Biochemist: The target is an archaeal THUMP domain-containing protein: MIKVFYFKNRNELKNFLESLKNKFLKGEGEFIYRISGNKLLLFYNGEIEGGNIAYVINKIEEIPELLKDYEFKSFAVRSKRNNSMEDNRIVGKMIKEKMGKIVDLENPDIKVILDDIDGLTIFFIK

The starting antibody Fv, numbered sequentially along each chain, is: VH: EVQLVESGGGLVKPGGSLRLSCAASGFTFSVVNMSWVRQTPEKRLEWVATIFDDGDDDYFPDSVQGRFTISRDNAKNSLYLQMNSLRAEDTAVYYCARPPGEYDGGYGFSWGQGTTVTVSS VL: DIVMTQTPLSLSVTPGQPASISCKSSQSLLSSYGYLFLNWYLQKPGQSPQLLIYLGSNRASGVPDRFSGSGSGTDFTLKISRVEAEDVGVYYCLQSWTHLYTFGGGTKVEIK

In silico complex, binder last:
């Protein structure tokens, strides 16, 4: 399982990591993580509350296949990467054309969000 | 019609603080990123902050990193810039702005009228 | 940071004559998908900047066809085929390649 977390400051991130370490001290699961600024990418087994389930990808062309099992009619793409305008156009076109979904910027069923965290490209949905 | 109205500018001494506000209307504020851009007395344009539509991410240039914070209240259609440890070089007209975006029909910054910040002894 | 170098600093143009403004970036603004992440703005006296050209060469809505943008990766040009009195102001290029936006230093255009 992979989750992404966005924190307002480093103290919140640090406190969250401390809470995870305490939870897993009893050997009830494993986790590793990557950090970029106030962003946390968490690789884990077990139950962890909060954050968004994330997908690590090598190419943006992987996104439609990874979304195929999700039930939605409308979407918006909201990249946090450099060149976000390019991501939004290209990923938006692929989801629209390959999956037959409708673009709705104001009230989408899902938002598809891209980010780069510590050298990894991820996406998640909200 | 997109409208962005800035307020909170004024005269402040070096090391002081100011909080700028921006009231937005004429578009769905909660689905666009928002920025602050300043224009120096020498007429140079400098981007100073961006905050993402949900408020989860923000970005700053090195010149203001650690001194400025950006925030938004999507329920009030409002954008804020908290400026601390102000320096003479922060003297500028500060514009509330919509940054370039794919789905809003605008490929460039859309600007307010600006509010003037003067940092002087 | 991407450095944007804009030349000349000022132009004094006889009405009806052409004008040309150059902008150079410290790195390529051409994406692997063919987009040029460069905009041109005009700030008329007493106004906020307004978009003229986006994505290298596209005219914004309502911009006269006497304005044209061109460029390759790092070198960009704004041309005004025939300068009119209403074209007076300061012109800026902008890179939007990253979220760390940077502007050119500006070119003031005046009528002789």
């Amino acid at each position: 399982m992979i989750k992404v977390f966005y924190f307002k400051n480093r103290n919140e991130l640090k406190n969250f990591l401390e809470s995870l370490k305490n939870k897993f001290l009893k050997g009830e699961g494993e986790f590793i993580y990557r950090i970029s600024g106030n962003k946390l990418l968490l690789f884990y087994n077990g139950e962890i509350e909060g954050g968004n389930i994330a997908y690590v990808i090598n190419k943006i062309e992987e996104i439609p296949e990874l979304l195929k099992d999700y039930e939605f009619k409308s979407f918006a793409v909201r990249s946090k990467r450099n060149n976000s305008m390019e991501d939004n156009r290209i990923v938006g076109k692929m989801i629209k054309e390959k999956m037959g979904k409708i673009v709705d910027l104001e009230n989408p069923d899902i938002k598809v969000i891209l980010d780069d965290i510590d050298g990894l490209t991820i996406f998640f949905i909200k | 019609e997109v409208q962005l109205v800035e307020s909170g500018g004024g005269l402040v001494k070096p090391g002081g603080s100011l909080r700028l506000s921006c009231a937005a209307s004429g578009f769905t504020f909660s689905v666009v990123n928002m920025s602050w851009v300043r224009q120096t007395p020498e007429k140079r344009l400098e981007w100073v902050a961006t905050i993402f539509d949900d408020g989860d991410d923000d970005y700053f240039p090195d010149s203001v990193q650690g001194r400025f914070t950006i925030s938004r209240d999507n329920a009030k259609n409002s954008l804020y810039l908290q400026m601390n440890s102000l320096r003479a070089e922060d003297t500028a007209v500060y514009y509330c702005a919509r940054p370039p975006g794919e789905y809003d029909g605008g490929y460039g910054f859309s600007w307010g009228q600006g509010t003037t910040v003067t940092v002087s002894s | 940071d991407i450095v944007m170098t804009q030349t000349p600093l000022s132009l004094s143009v006889t009405p009806g004559q052409p004008a040309s403004i150059s902008c150079k970036s410290s790195q390529s603004l051409l994406s692997s998908y063919g987009y040029l992440f460069l905009n041109w703005y005009l700030q008329k006296p007493g106004q906020s900047p307004q978009l003229l050209i986006y994505l290298g060469s596209n005219r914004a809505s309502g911009v006269p066809d006497r304005f044209s943008g061109s460029g390759s990766g790092t070198d960009f040009t704004l041309k005004i085929s025939r300068v009119e009195a209403e074209d007076v102001g300061v012109y800026y290029c902008l890179q939007s390649w990253t979220h760390l936006y940077t502007f050119g230093g500006g070119t003031k255009v005046e009528i002789k």

Structural biologist: Every structure and binding outcome here is a prediction, with no measurement behind it.

Biochemist: How is binding affected by D to Y at position H:56 together with W to F at position L:97?

Structural biologist: Very positively, the predictions say. In CDR-H2, H:D56 forms a salt bridge with the target's K126, whereas the tyrosine lies against Y6, F7 and K8, a loop edge that may suit a broad ring. In CDR-L3, L:W97 rests on N83 and shares a backbone hydrogen bond with it, while the phenylalanine only grazes N82 and N83. This trial can't separate the two mutations, and both enter the parent, the best design so far.

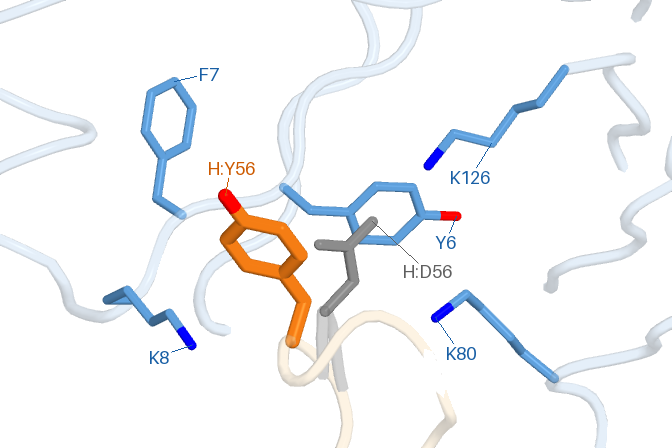
D to Y at H:56 near Y6, F7, K8, K80 and K126, with the old side chain gray, the new one orange and target residues blue. These views use one predicted model apiece and draw its polar contacts as dashes; some don't hold up in repeat predictions, and the text doesn't count them.

Biochemist: Does F to Y at position L:37 increase binding, decrease it or leave it unchanged?

Structural biologist: It increases predicted binding. This CDR-L1 ring keeps its packing against the target's helical M85 and E86, and the added hydroxyl hydrogen-bonds to E86. Gaining a polar partner while preserving the packing is the likely benefit. L:Y37 is carried forward.

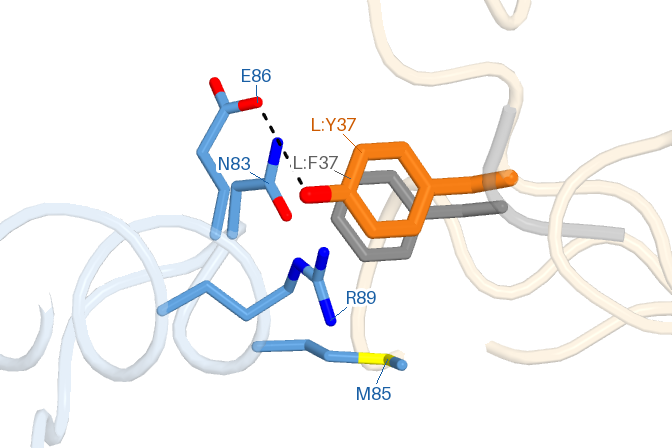
F to Y at L:37, with the target's N83, M85, E86 and R89.

Biochemist: If a variant with Y to K at position H:56 were built, would it beat the parent?

Structural biologist: Probably not; it is predicted to fall short. The tyrosine covers Y6, F7 and K8, but lysine just brushes Y6. A flexible, charged chain seems a poor substitute for a flat ring, so the tyrosine stays.

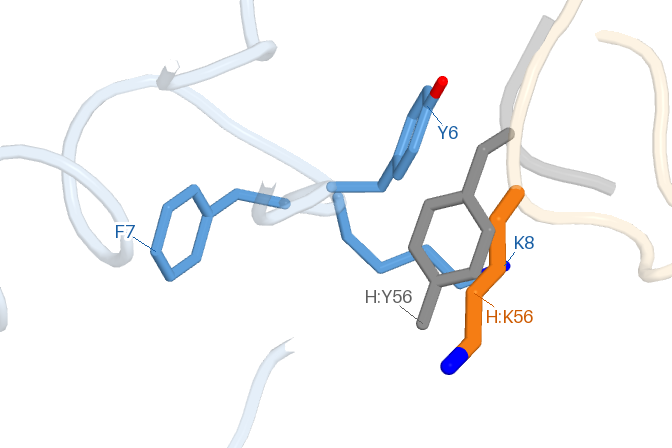
Y to K at H:56, beside the target's Y6, F7 and K8.

Biochemist: With H to N at position L:99, does binding match, exceed or fall short of the parent's?

Structural biologist: It roughly matches it in the model. Like histidine, asparagine in this CDR-L3 position hydrogen-bonds to N82 and the backbone of R81, and nestles against N82. It adds a bond to S84, while two hydrogen bonds elsewhere disappear. Either polar side chain appears to serve, and the parent stands.

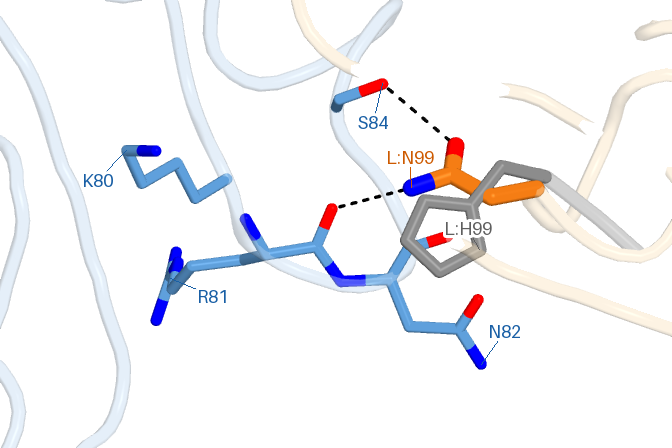
H to N at L:99, with the target's K80, R81, N82 and S84.

Biochemist: What does D to G at position H:53 do to binding?

Structural biologist: It weakens predicted binding. The CDR-H2 aspartate pairs with the target's R78, whereas glycine makes no lasting contact. H:N33 also loses its hydrogen bond to R78. Removing the arginine's charged partner is the probable cost, and the aspartate is kept.

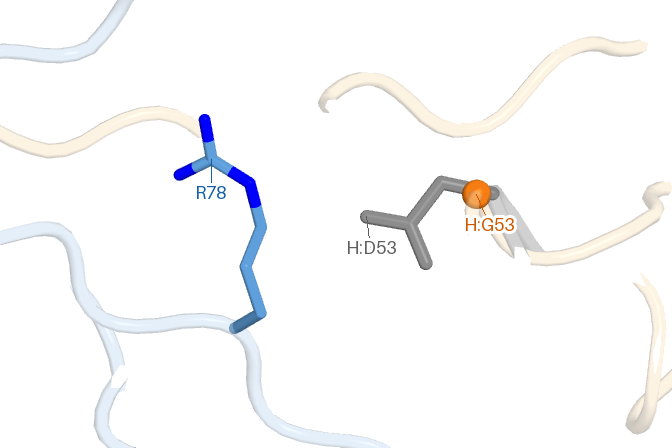
D to G at H:53, next to the target's R78.

Biochemist: How would you classify binding after T to R at position L:98?

Structural biologist: Essentially unchanged, by prediction. Both side chains sit against N82, and arginine finds no salt bridge, so its extra length and charge seem to buy nothing. The parent keeps threonine.

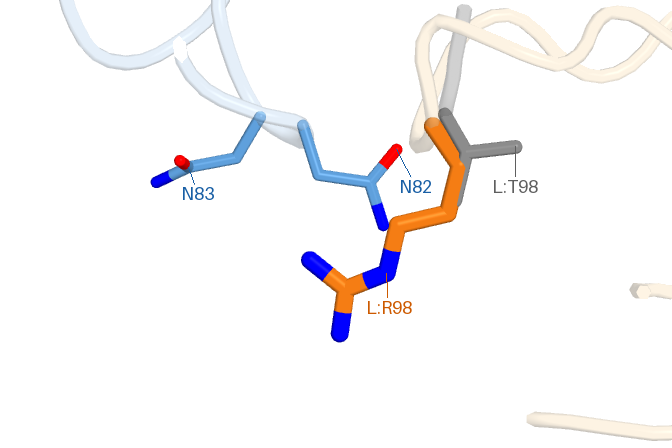
T to R at L:98, near the target's N82 and N83.

Biochemist: Would Y to D at position H:56 outperform the parent?

Structural biologist: Probably not; it is expected to bind far more weakly. This reversion restores the K126 salt bridge, and H:D54 forms one there too, but the packing on Y6, F7 and K8 is gone. The ring evidently outweighs those charge pairs, which suggests it supplied much of the first trial's gain. H:Y56 remains.

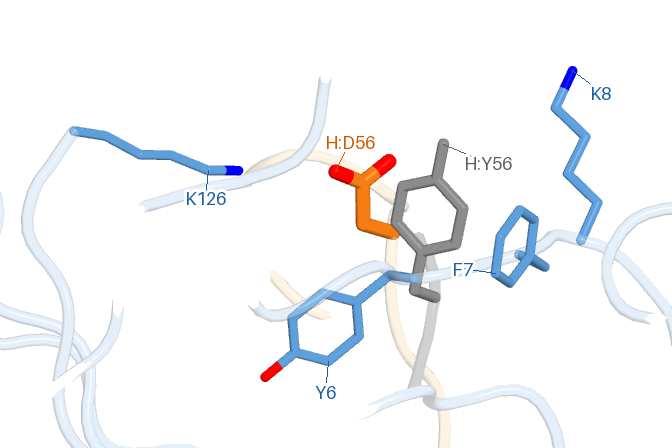
Y to D at H:56, with the target's Y6, F7, K8 and K126.

Biochemist: Where does D to P at position H:57 stand against the parent?

Structural biologist: Its computed binding falls short. The aspartate forms salt bridges with K39 and K80, despite lying near the like-charged D115. Proline still touches K80 but loses both bridges, and neighboring H:Y56 slips off F7. Lost charge pairing and a constrained backbone could both contribute. The aspartate stays.

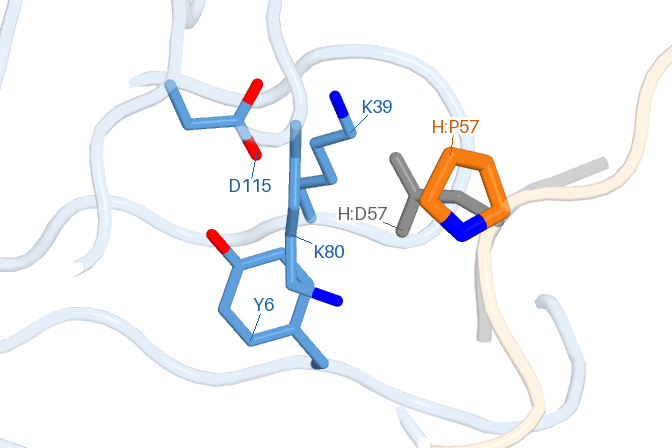
D to P at H:57, among the target's Y6, K39, K80 and D115.

Biochemist: How does binding respond to F to N at position L:97?

Structural biologist: It doesn't, really, in the predictions. The backbone hydrogen bond to N83 persists, and asparagine adds another through its side chain, to no clear advantage. An aromatic ring appears unnecessary here, though the parent retains it.

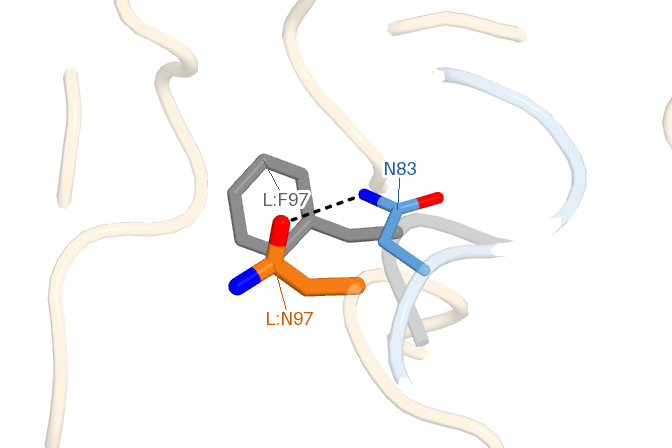
F to N at L:97, beside the target's N83.

Biochemist: Take Y to P at position H:56 with Y to F at position H:103. Is binding increased, decreased or unchanged?

Structural biologist: Greatly decreased, as modelled. In CDR-H3, H:Y103 only skims L105, while phenylalanine settles against N88, R89, G92, K93 and V103. Proline, however, gives up the packing at H:56 and hardly reaches Y6 and F7. The other replacements at H:56 make that the likelier cause, but H:F103's own effect is unknown. Neither is kept.

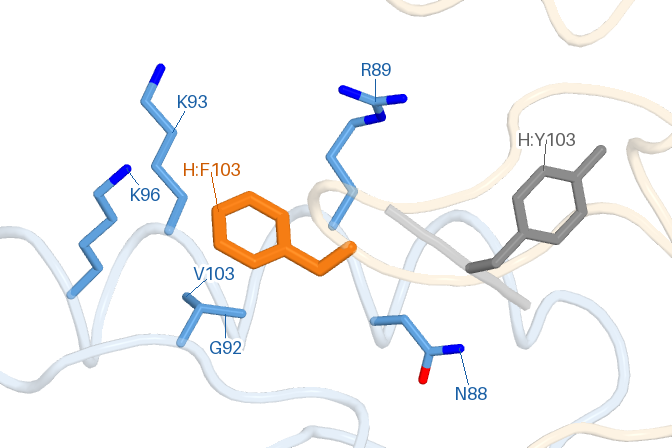
Y to F at H:103, with the old binder laid onto the new pose, near the target's N88, R89, G92, K93, K96 and V103.

Biochemist: Would S to T at position L:31 plus Y to F at position L:37 beat the parent?

Structural biologist: Probably not; predicted binding is far weaker. Threonine in CDR-L1 preserves serine's hydrogen bond to E86 and adds packing there. Phenylalanine still leans on M85 and E86 but cannot hydrogen-bond. The second trial points to the missing hydroxyl, although threonine may share the blame. The parent is unchanged.

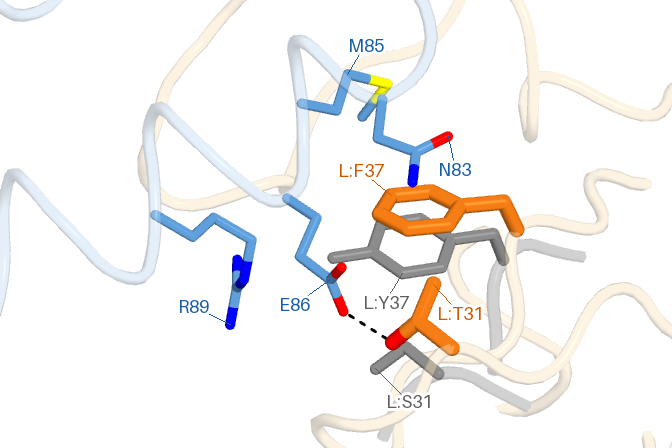
S to T at L:31 and Y to F at L:37, with the target's N83, M85, E86 and R89.

Biochemist: Does T to G at position H:28 with D to E at position H:54 retain, exceed or fall short of the parent's binding?

Structural biologist: It is predicted to fall short. In CDR-H1, threonine packs against and hydrogen-bonds to E106, while glycine offers only a backbone bond. The longer acid at H:54 trades K80 for K111 and K126. Meanwhile, H:D53 loses its R78 salt bridge and H:Y56 leaves F7, so CDR-H2 may be disturbed. The loss can't be assigned to either mutation, and both are dropped.

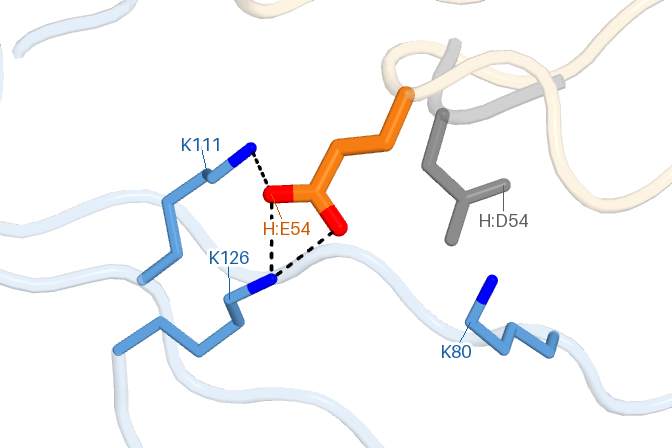
D to E at H:54, with the target's K80, K111 and K126.

Biochemist: How is binding affected by F to W at position H:52?

Structural biologist: Positively, according to the model. Both rings lie against K80 from CDR-H2, but tryptophan also hydrogen-bonds to the backbone of S79. Its indole NH is a donor that phenylalanine lacks, which plausibly explains the gain. H:W52 joins the parent.

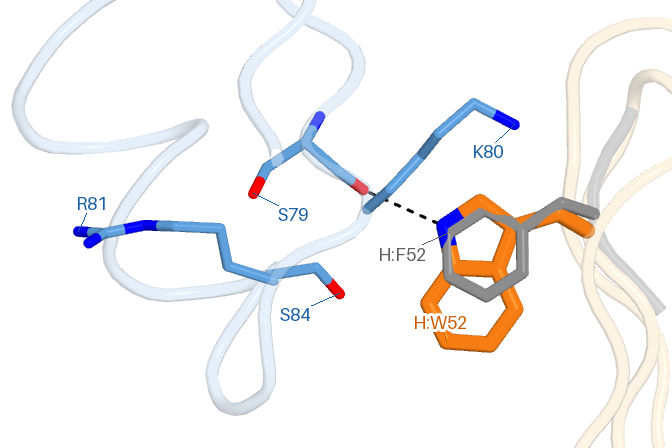
F to W at H:52, near the target's S79, K80, R81 and S84.

Biochemist: And Y to F at position L:37 alone: increased, decreased or unchanged?

Structural biologist: Sharply decreased, by prediction. Packing on M85 and E86 survives, but the hydrogen bond to E86 goes, and small contact gains elsewhere apparently can't compensate. Removing this hydroxyl is costly even without the L:31 mutation, so the tyrosine stays.

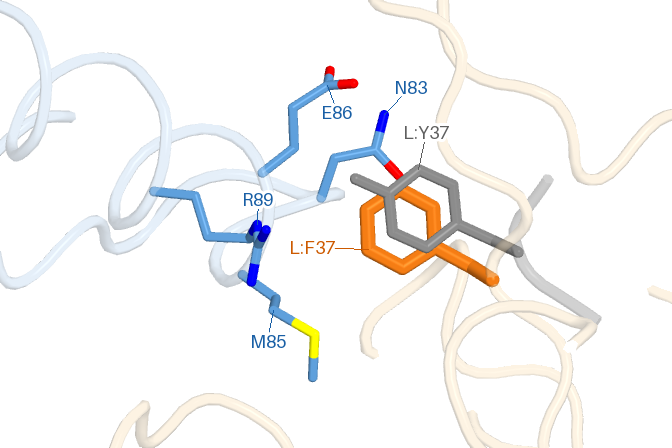
Y to F at L:37, beside the target's N83, M85, E86 and R89.

Biochemist: Which design is best overall?

Structural biologist: The one carrying H:W52, H:Y56, L:Y37 and L:F97, predicted to bind far better than the start: VH: EVQLVESGGGLVKPGGSLRLSCAASGFTFSVVNMSWVRQTPEKRLEWVATIWDDGYDDYFPDSVQGRFTISRDNAKNSLYLQMNSLRAEDTAVYYCARPPGEYDGGYGFSWGQGTTVTVSS VL: DIVMTQTPLSLSVTPGQPASISCKSSQSLLSSYGYLYLNWYLQKPGQSPQLLIYLGSNRASGVPDRFSGSGSGTDFTLKISRVEAEDVGVYYCLQSFTHLYTFGGGTKVEIK

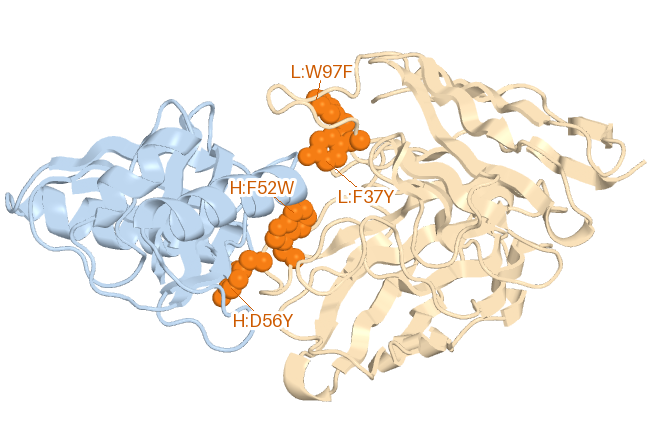
The final complex, with the target pale blue, the binder pale orange and side chains that differ from the start as orange spheres.

Biochemist: So what does this target want from a binder?

Structural biologist: The predictions favor aromatic rings that pack and, where a partner is available, hydrogen-bond: tyrosine at H:56 against Y6, F7 and K8, tyrosine at L:37 reaching E86, and tryptophan at H:52 on K80 and the S79 backbone. They also favor aspartates at H:53 for R78 and H:57 for K39 and K80. H:T28, H:D54, H:Y103, L:S31 and L:Y33 make further contacts, though none is tested alone.

L:97 to L:99 tolerate the substitutions tried, perhaps because backbone bonds do much of the work there. The changes to avoid are replacing the H:56 ring, even for a salt bridge, removing the L:37 hydroxyl, and giving up the acids at H:53 and H:57.